A nanobody against a DUF3781 domain-containing protein

An asparagine sat at the end of a helix, just where the chain turned into a loop, and two of a nanobody's binding loops converged on it. It belonged to our target, the DUF3781 domain-containing protein from a Hyphomicrobiales bacterium. Every structure and every effect on binding described here was computed, and none was measured.

The target's sequence was: MDKQYLVIEDTKKLIAANFTNTEMGLVRIAKNLNLQEMDESEIVRHCHKIILSTPISKIKVRGKNYYLYSHEYLAVLTINRSSLGIITAKPYL

The starting nanobody was: QVQLQESGGGLVQAGGSLRLSCAAAGRTSSIQIVGWFRQAPGKEREFVGTMYLKVGVTYYADSVKGRFIISRDNAKNTVYLQMNSLKPEDTAVYYCAARTPYSRNYRDYDYWGQGTQVTVSS

Predicted starting complex, target first:
């Protein structure tokens, strides 16, 4: 049995302060969002901006993951709820 | 692996300042977040603040915001906690801790220092 957290502003602050990226995850994000000219620090900052700018109404919890639907950045971030690792990012149109 | 060592603790009067250091050695390239925690006797360990190393973004507990500043020296693999306007309630053992992207739980920091005592007298 897995308890679903209510997505509130404190949850978004938690994600923004604690997310991580693997090297493979950064490569995948860069490829999927066409950010290959950015260095790793720039991609991490981009993810941080997506997290901070995504309204809590656009953060969905499904299974083990948060899904952050960013209209502003035209991207969806998939973030593991336990580790807060960013699994992937995909275009969101 | 990674070894963390805090230093800079001591006795200081209320209103005073201290700067703590967290020196990292070993395979430090895997570290993405450094956190500061504190624990007063008989109390649970309390989050103080974090720094995301690659981008320099910091985040603080409300109880210390505006008074504590996390900074770093990349050349020395050292993160600092500048503590200003100290209060008796800031008295605790202060720990630095480091997270990698491979932890299963964001609450479980992968590496911890031994702690340094900060005592704030009235």

With each chain numbered sequentially, rather than by an antibody scheme, that asparagine was the target's N18. The binder met it with I33 from CDR1 and with R99 and Y106 from CDR3. Beyond it ran the target's F19 to T22 loop. To one side, CDR2 lay against a helix bearing the target's E40, V44 and H48; to the other, CDR3 met the backbone of the target's S82 and S83. Each variant carried one or more swaps in the parent, meaning the best binder up to that point.

After Y109L, the binder showed a large loss in predicted affinity relative to the parent. This CDR3 tyrosine had only grazed the target's N18, yet with leucine the complex could not be modelled reliably. So faint a contact hardly explained the loss; perhaps the ring supported the loop itself.

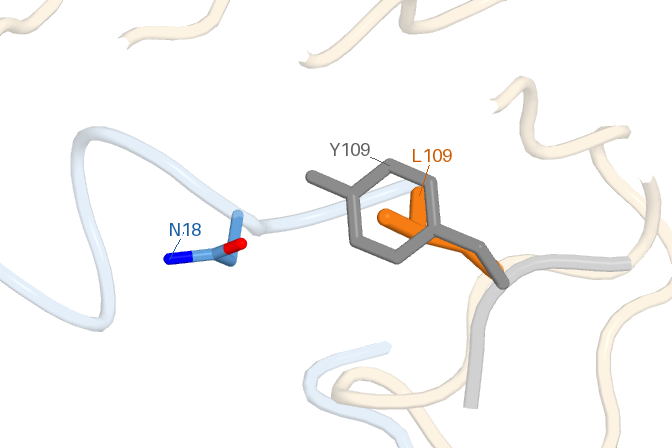
Y109L near the target's N18, laid onto the parent's pose, with the old side chain gray, the new one orange and target residues blue. Dashes in these pictures mark polar contacts in a single prediction; only those that persist from model to model count as bonds in the text.

In the P101R+Y106K variant, predicted recognition of the target was far poorer. In CDR3, P101 had rested against the target's N21 and T22, while Y106 had covered its L14, N18 and L84 and bonded backbone to backbone with its S82. No dependable binding position emerged. Flexible, charged chains were plausibly poor substitutes for those rings, though neither swap could be blamed alone.

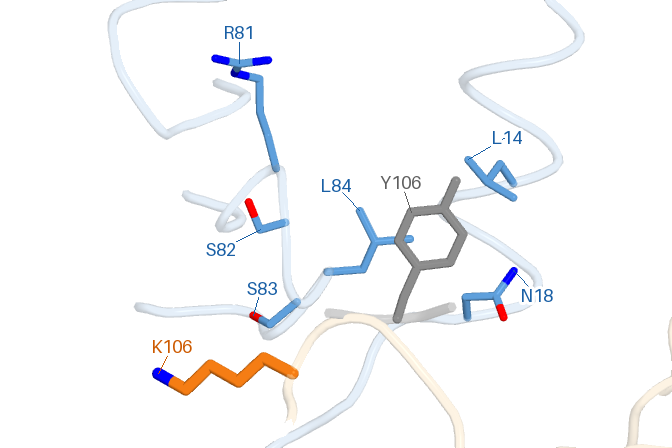
Y106K laid onto the parent's pose, among the target's L14, N18, S82 and L84.

Modelled binding after T100R was worse than the parent's. Threonine and arginine alike merely brushed the target's T20. Elsewhere, new contacts appeared, including a salt bridge from the binder's D62 to the target's K13, but the binder's Y52 lost its hydrogen bond to the backbone of the target's F19. The arginine seemed to shift the fit without adding any grip of its own.

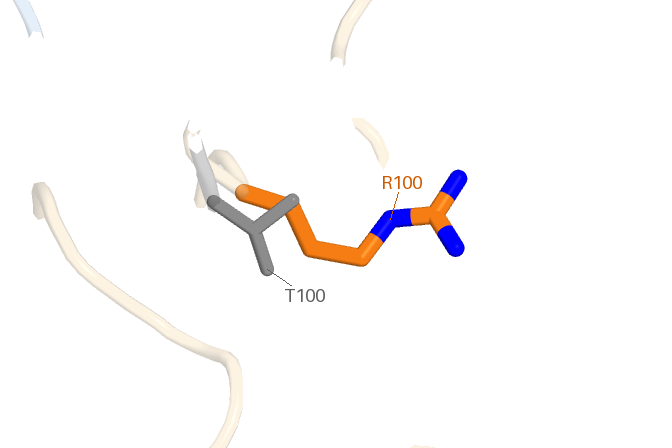
T100R, with no target residue close enough to be drawn.

When the binder carried N105P, its predicted affinity fell sharply. The asparagine had made only glancing contact with the target's S82 and S83, and the variant's placement was uncertain. The binder's neighbouring R104 and Y106, however, both formed backbone hydrogen bonds with those serines. A proline between them may have bent that stretch out of register.

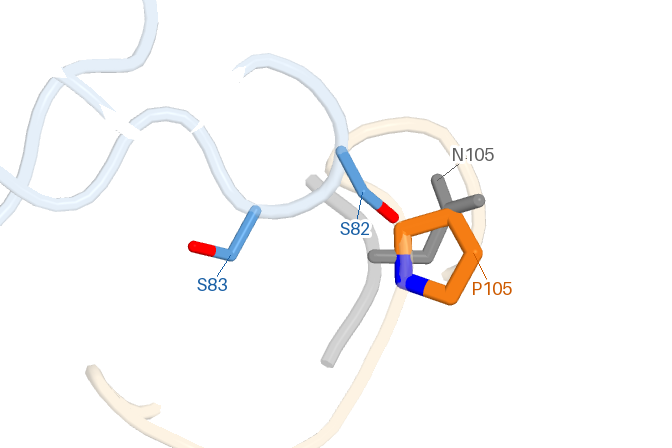
N105P beside the target's S82 and S83.

P101Y brought a large loss in computed affinity. The proline had sat against the target's N21 and T22, and with tyrosine there was no trustworthy arrangement to inspect. Proline is compact and stiffens a loop, so the swap may have both crowded the contact and loosened CDR3.

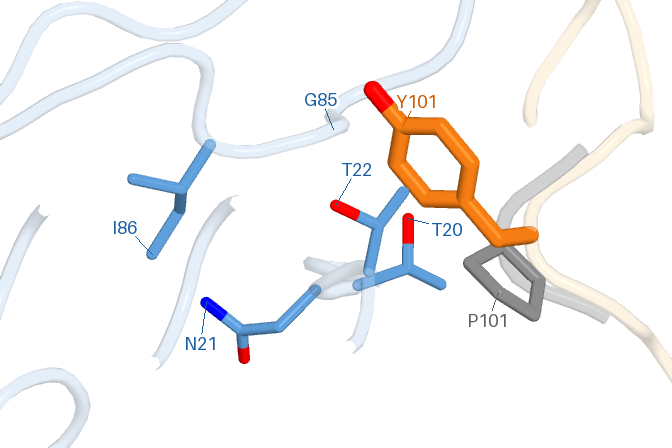
P101Y near the target's T20, N21 and T22.

In the Q32N variant, recognition was predicted to be much poorer. This CDR1 glutamine had hydrogen-bonded to the backbone of the target's N21. Asparagine offered the same amide on a chain one carbon shorter, and the binder found no convincing position. The amide may simply have fallen short.

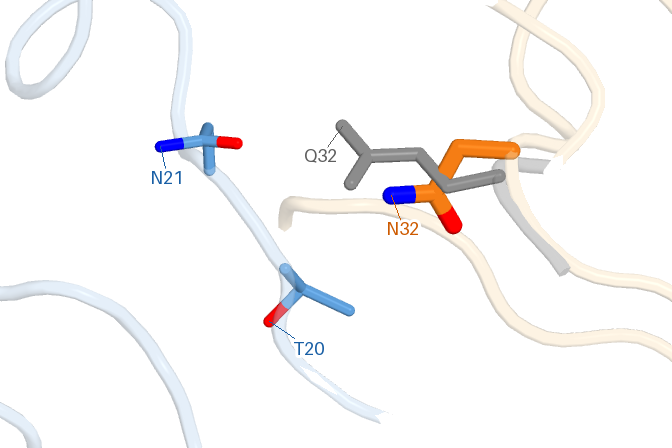
Q32N laid onto the parent's pose, beside the target's T20 and N21.

Predicted binding after Q32Y was far worse than the parent's. Tyrosine had ample length, but put a rigid ring and a hydroxyl in place of the amide that had bonded to the target's N21. Again the placement was unreliable. Together, the two swaps suggested that both reach and shape mattered here.

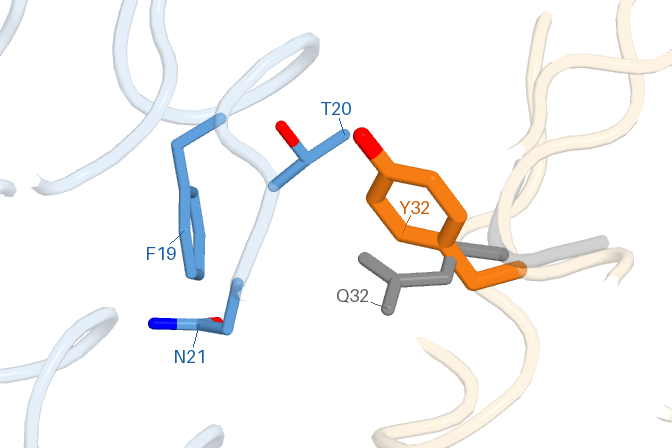
Q32Y laid onto the parent's pose, beside the target's F19, T20 and N21.

With I33V, the binder's expected affinity dropped steeply. Isoleucine had pressed against the target's N18, whereas valine only skimmed the stretch from A17 to T20. The difference was a single methyl group, which apparently turned a snug contact near the centre of the site into a loose one.

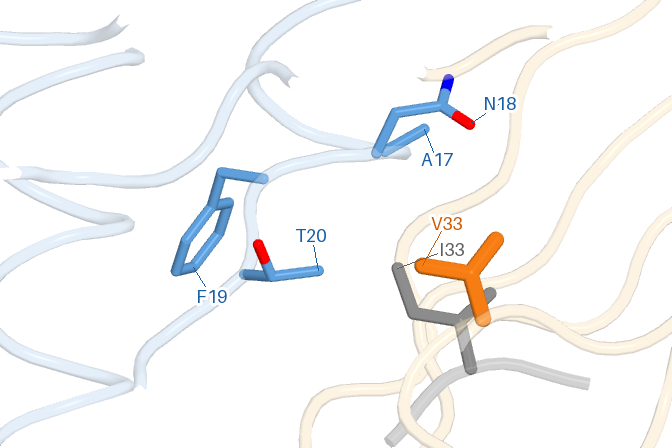
I33V facing the target's A17, N18, F19 and T20.

After P101L+R104Q, the binder suffered a large predicted loss in affinity. The parent had used P101 against the target's N21 and T22, and the backbone of R104 against its S83. The variant could not be placed with confidence. Losing the proline was a reasonable suspect, given the result with tyrosine, but the two swaps were not separated.

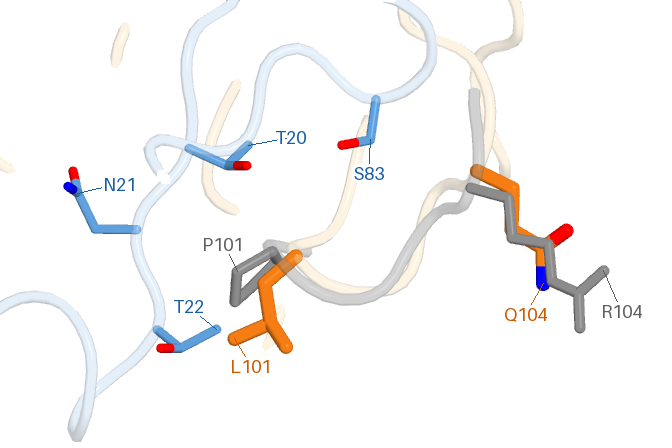
P101L+R104Q near the target's N21, T22 and S83.

In the R99S variant, modelled recognition was far poorer. The arginine had reached from CDR3 to the backbones of the target's N18 and S83, tying two parts of the site together. Serine was much too short to do the same, which probably explained why no credible complex emerged.

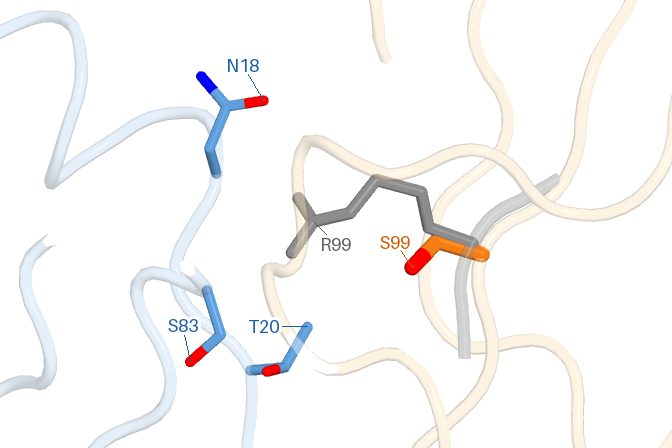
R99S laid onto the parent's pose, with the target's N18, T20 and S83.

Binding after V55I+R104D was predicted to be far better, and this variant became the parent. In CDR2, valine had touched the target's S41, V44 and R45. Isoleucine lay along V44, R45 and H48, and its backbone hydrogen-bonded to R45. In CDR3, D104 kept the backbone pairing with the target's S83 and added a bond from its own backbone to S82. The binder's K54 also settled against the target's E40, and its Y59 gained a hydrogen bond to the target's H48.

The larger hydrophobic side chain may have filled the helix surface better, and aspartate may have suited a loop that also carried the target's positively charged R81. Because the swaps came together, neither could take the credit.

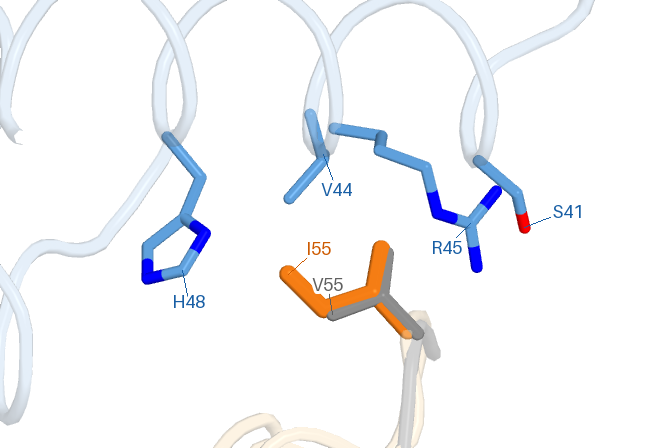
V55I against the target's S41, V44, R45 and H48.

When the binder carried Y102Q+D104Y, its predicted affinity fell. Y102 had leaned on the target's T22, but glutamine made no lasting contact. Y104 preserved the backbone pairing with the target's S83 and lost the bond to S82. Either loss, or both, could have accounted for the decline.

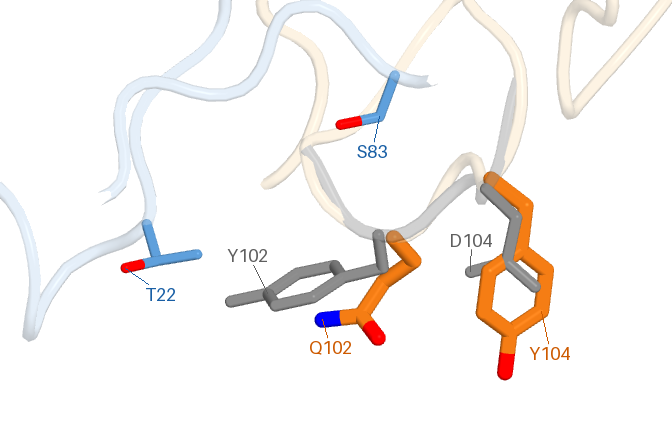
Y102Q+D104Y near the target's T22 and S83.

After Y52N, the binder showed a gain in predicted affinity and became the new parent. The CDR2 tyrosine had lain against the target's F19 and V44 and hydrogen-bonded to the F19 backbone; asparagine scarcely reached either residue. The binder's Q32 gained contact with the target's T20, while its I33 left the target's N18 and its K54 lost some packing against E40. These contacts did not readily explain the gain. Removing a bulky ring may have let the surrounding loops settle more comfortably.

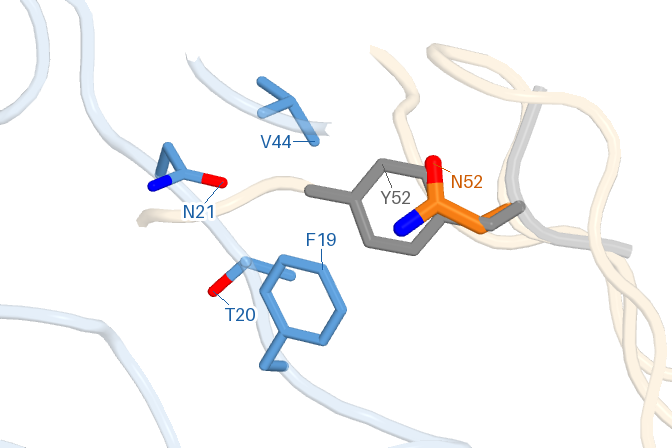
Y52N near the target's F19, T20, N21 and V44.

In the I33K+K54Q variant, computed recognition was far poorer than the parent's. I33 had by now been resting on the target's T20. K54 had formed a salt bridge with the target's E40, touched V44 and bonded through its backbone to S41. The variant had no reliable placement. One swap put a charge into a close-packed spot and the other removed a paired charge, so either could have done harm.

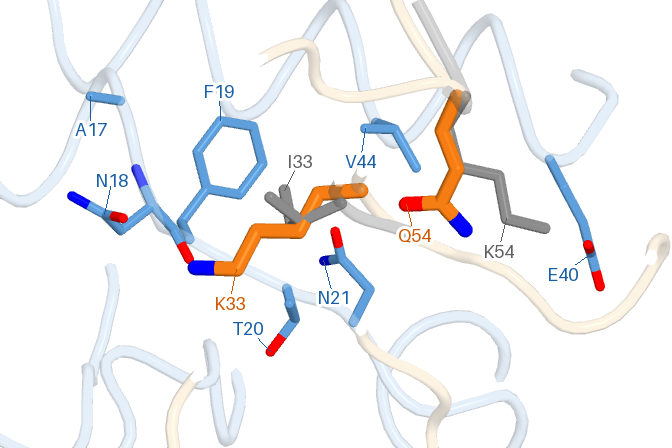
I33K+K54Q laid onto the parent's pose, with the target's N18, T20, E40 and V44.

Predicted binding after P101Y, now made in the current parent, was worse. This time the contacts could be read. Tyrosine kept the proline's contact with the target's T22 but lost N21, and the binder's adjacent Y102 came away from T22. The larger ring seemed to disturb its neighbour as well as fitting less well itself.

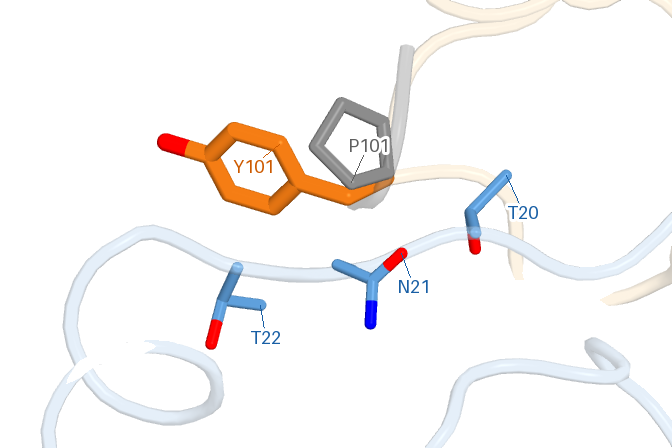
P101Y beside the target's T20, N21 and T22.

With I55T+D104S, the binder's expected affinity declined. Threonine touched the target's F19 and H48 but gave up isoleucine's hold on V44 and R45, and serine kept the pairing with the target's S83 without the bond to S82. The binder's K54 also lost its salt bridge to the target's E40. Its I33 and N52 gained contacts along the target's A17 to F19, which apparently did not compensate. Again the swaps could not be judged separately.

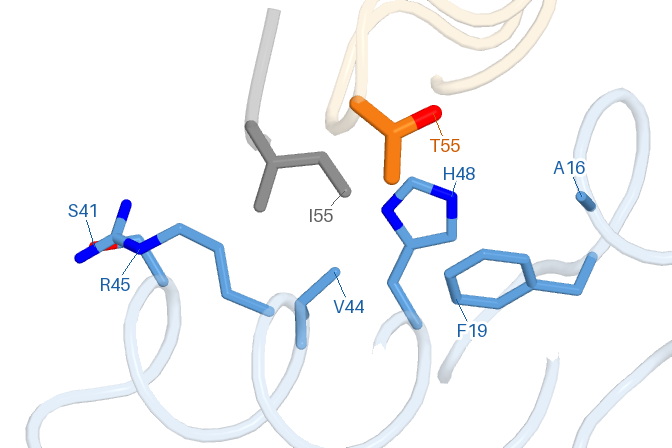
I55T with the target's F19, V44, R45 and H48.

After I33L+Y102F, predicted affinity was about level with the parent's, and the parent was kept. Leucine rested against the target's N18, where isoleucine had been on T20. Phenylalanine only grazed the target's T22, which tyrosine had touched firmly, and the binder's T50 picked up the target's A17. Both swaps may have been tolerated, or a gain may have offset a loss.

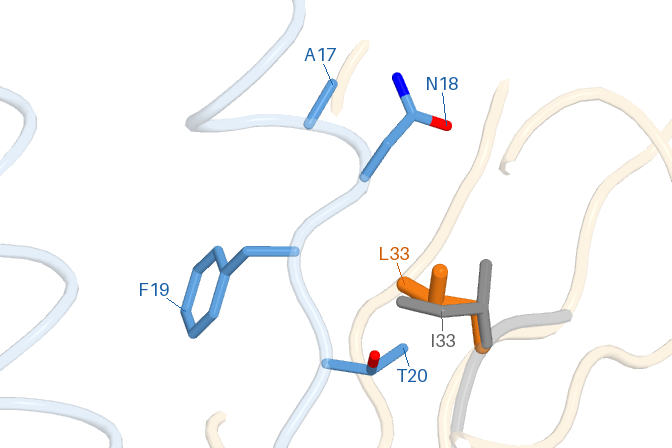
I33L facing the target's A17, N18, F19 and T20.

The best design overall thus carried Y52N+V55I+R104D. Its interface was modelled with confidence, and it was predicted to bind far better than the starting nanobody.

Its sequence was: QVQLQESGGGLVQAGGSLRLSCAAAGRTSSIQIVGWFRQAPGKEREFVGTMNLKIGVTYYADSVKGRFIISRDNAKNTVYLQMNSLKPEDTAVYYCAARTPYSDNYRDYDYWGQGTQVTVSS

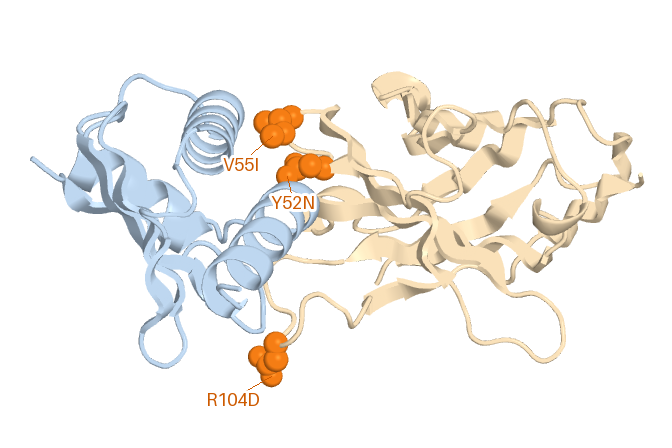
The final complex, with the target pale blue, the binder pale orange and the side chains changed from the start as orange spheres.

So what did this target want? At the centre, the predictions favored a glutamine at binder position 32 reaching the target's N21 backbone, a hydrophobic side chain the size of isoleucine or leucine at 33, and an arginine at 99 reaching the target's N18 backbone. Along the target's helix from E40 to H48, they favored K54 opposite the acid, I55 and V57 for packing, and the smaller asparagine over tyrosine at 52. In CDR3, they favored proline at 101 and an aromatic ring at 102 beside the target's T22, with D104 and Y106 pairing with the backbone of its serine loop and Y106 covering its L14, N18 and L84. The support for K54, I55, Y102, D104 and Y106 came from contacts and paired swaps, so their individual worth remained uncertain.

The predictions went against shortening the binder's side chains at 32, 33 or 99, and against tyrosine at 32 or 101. They also disfavored arginine at 100, proline at 105 and leucine at 109, all positions that hardly touched the target but may have held CDR3 in the shape it needed.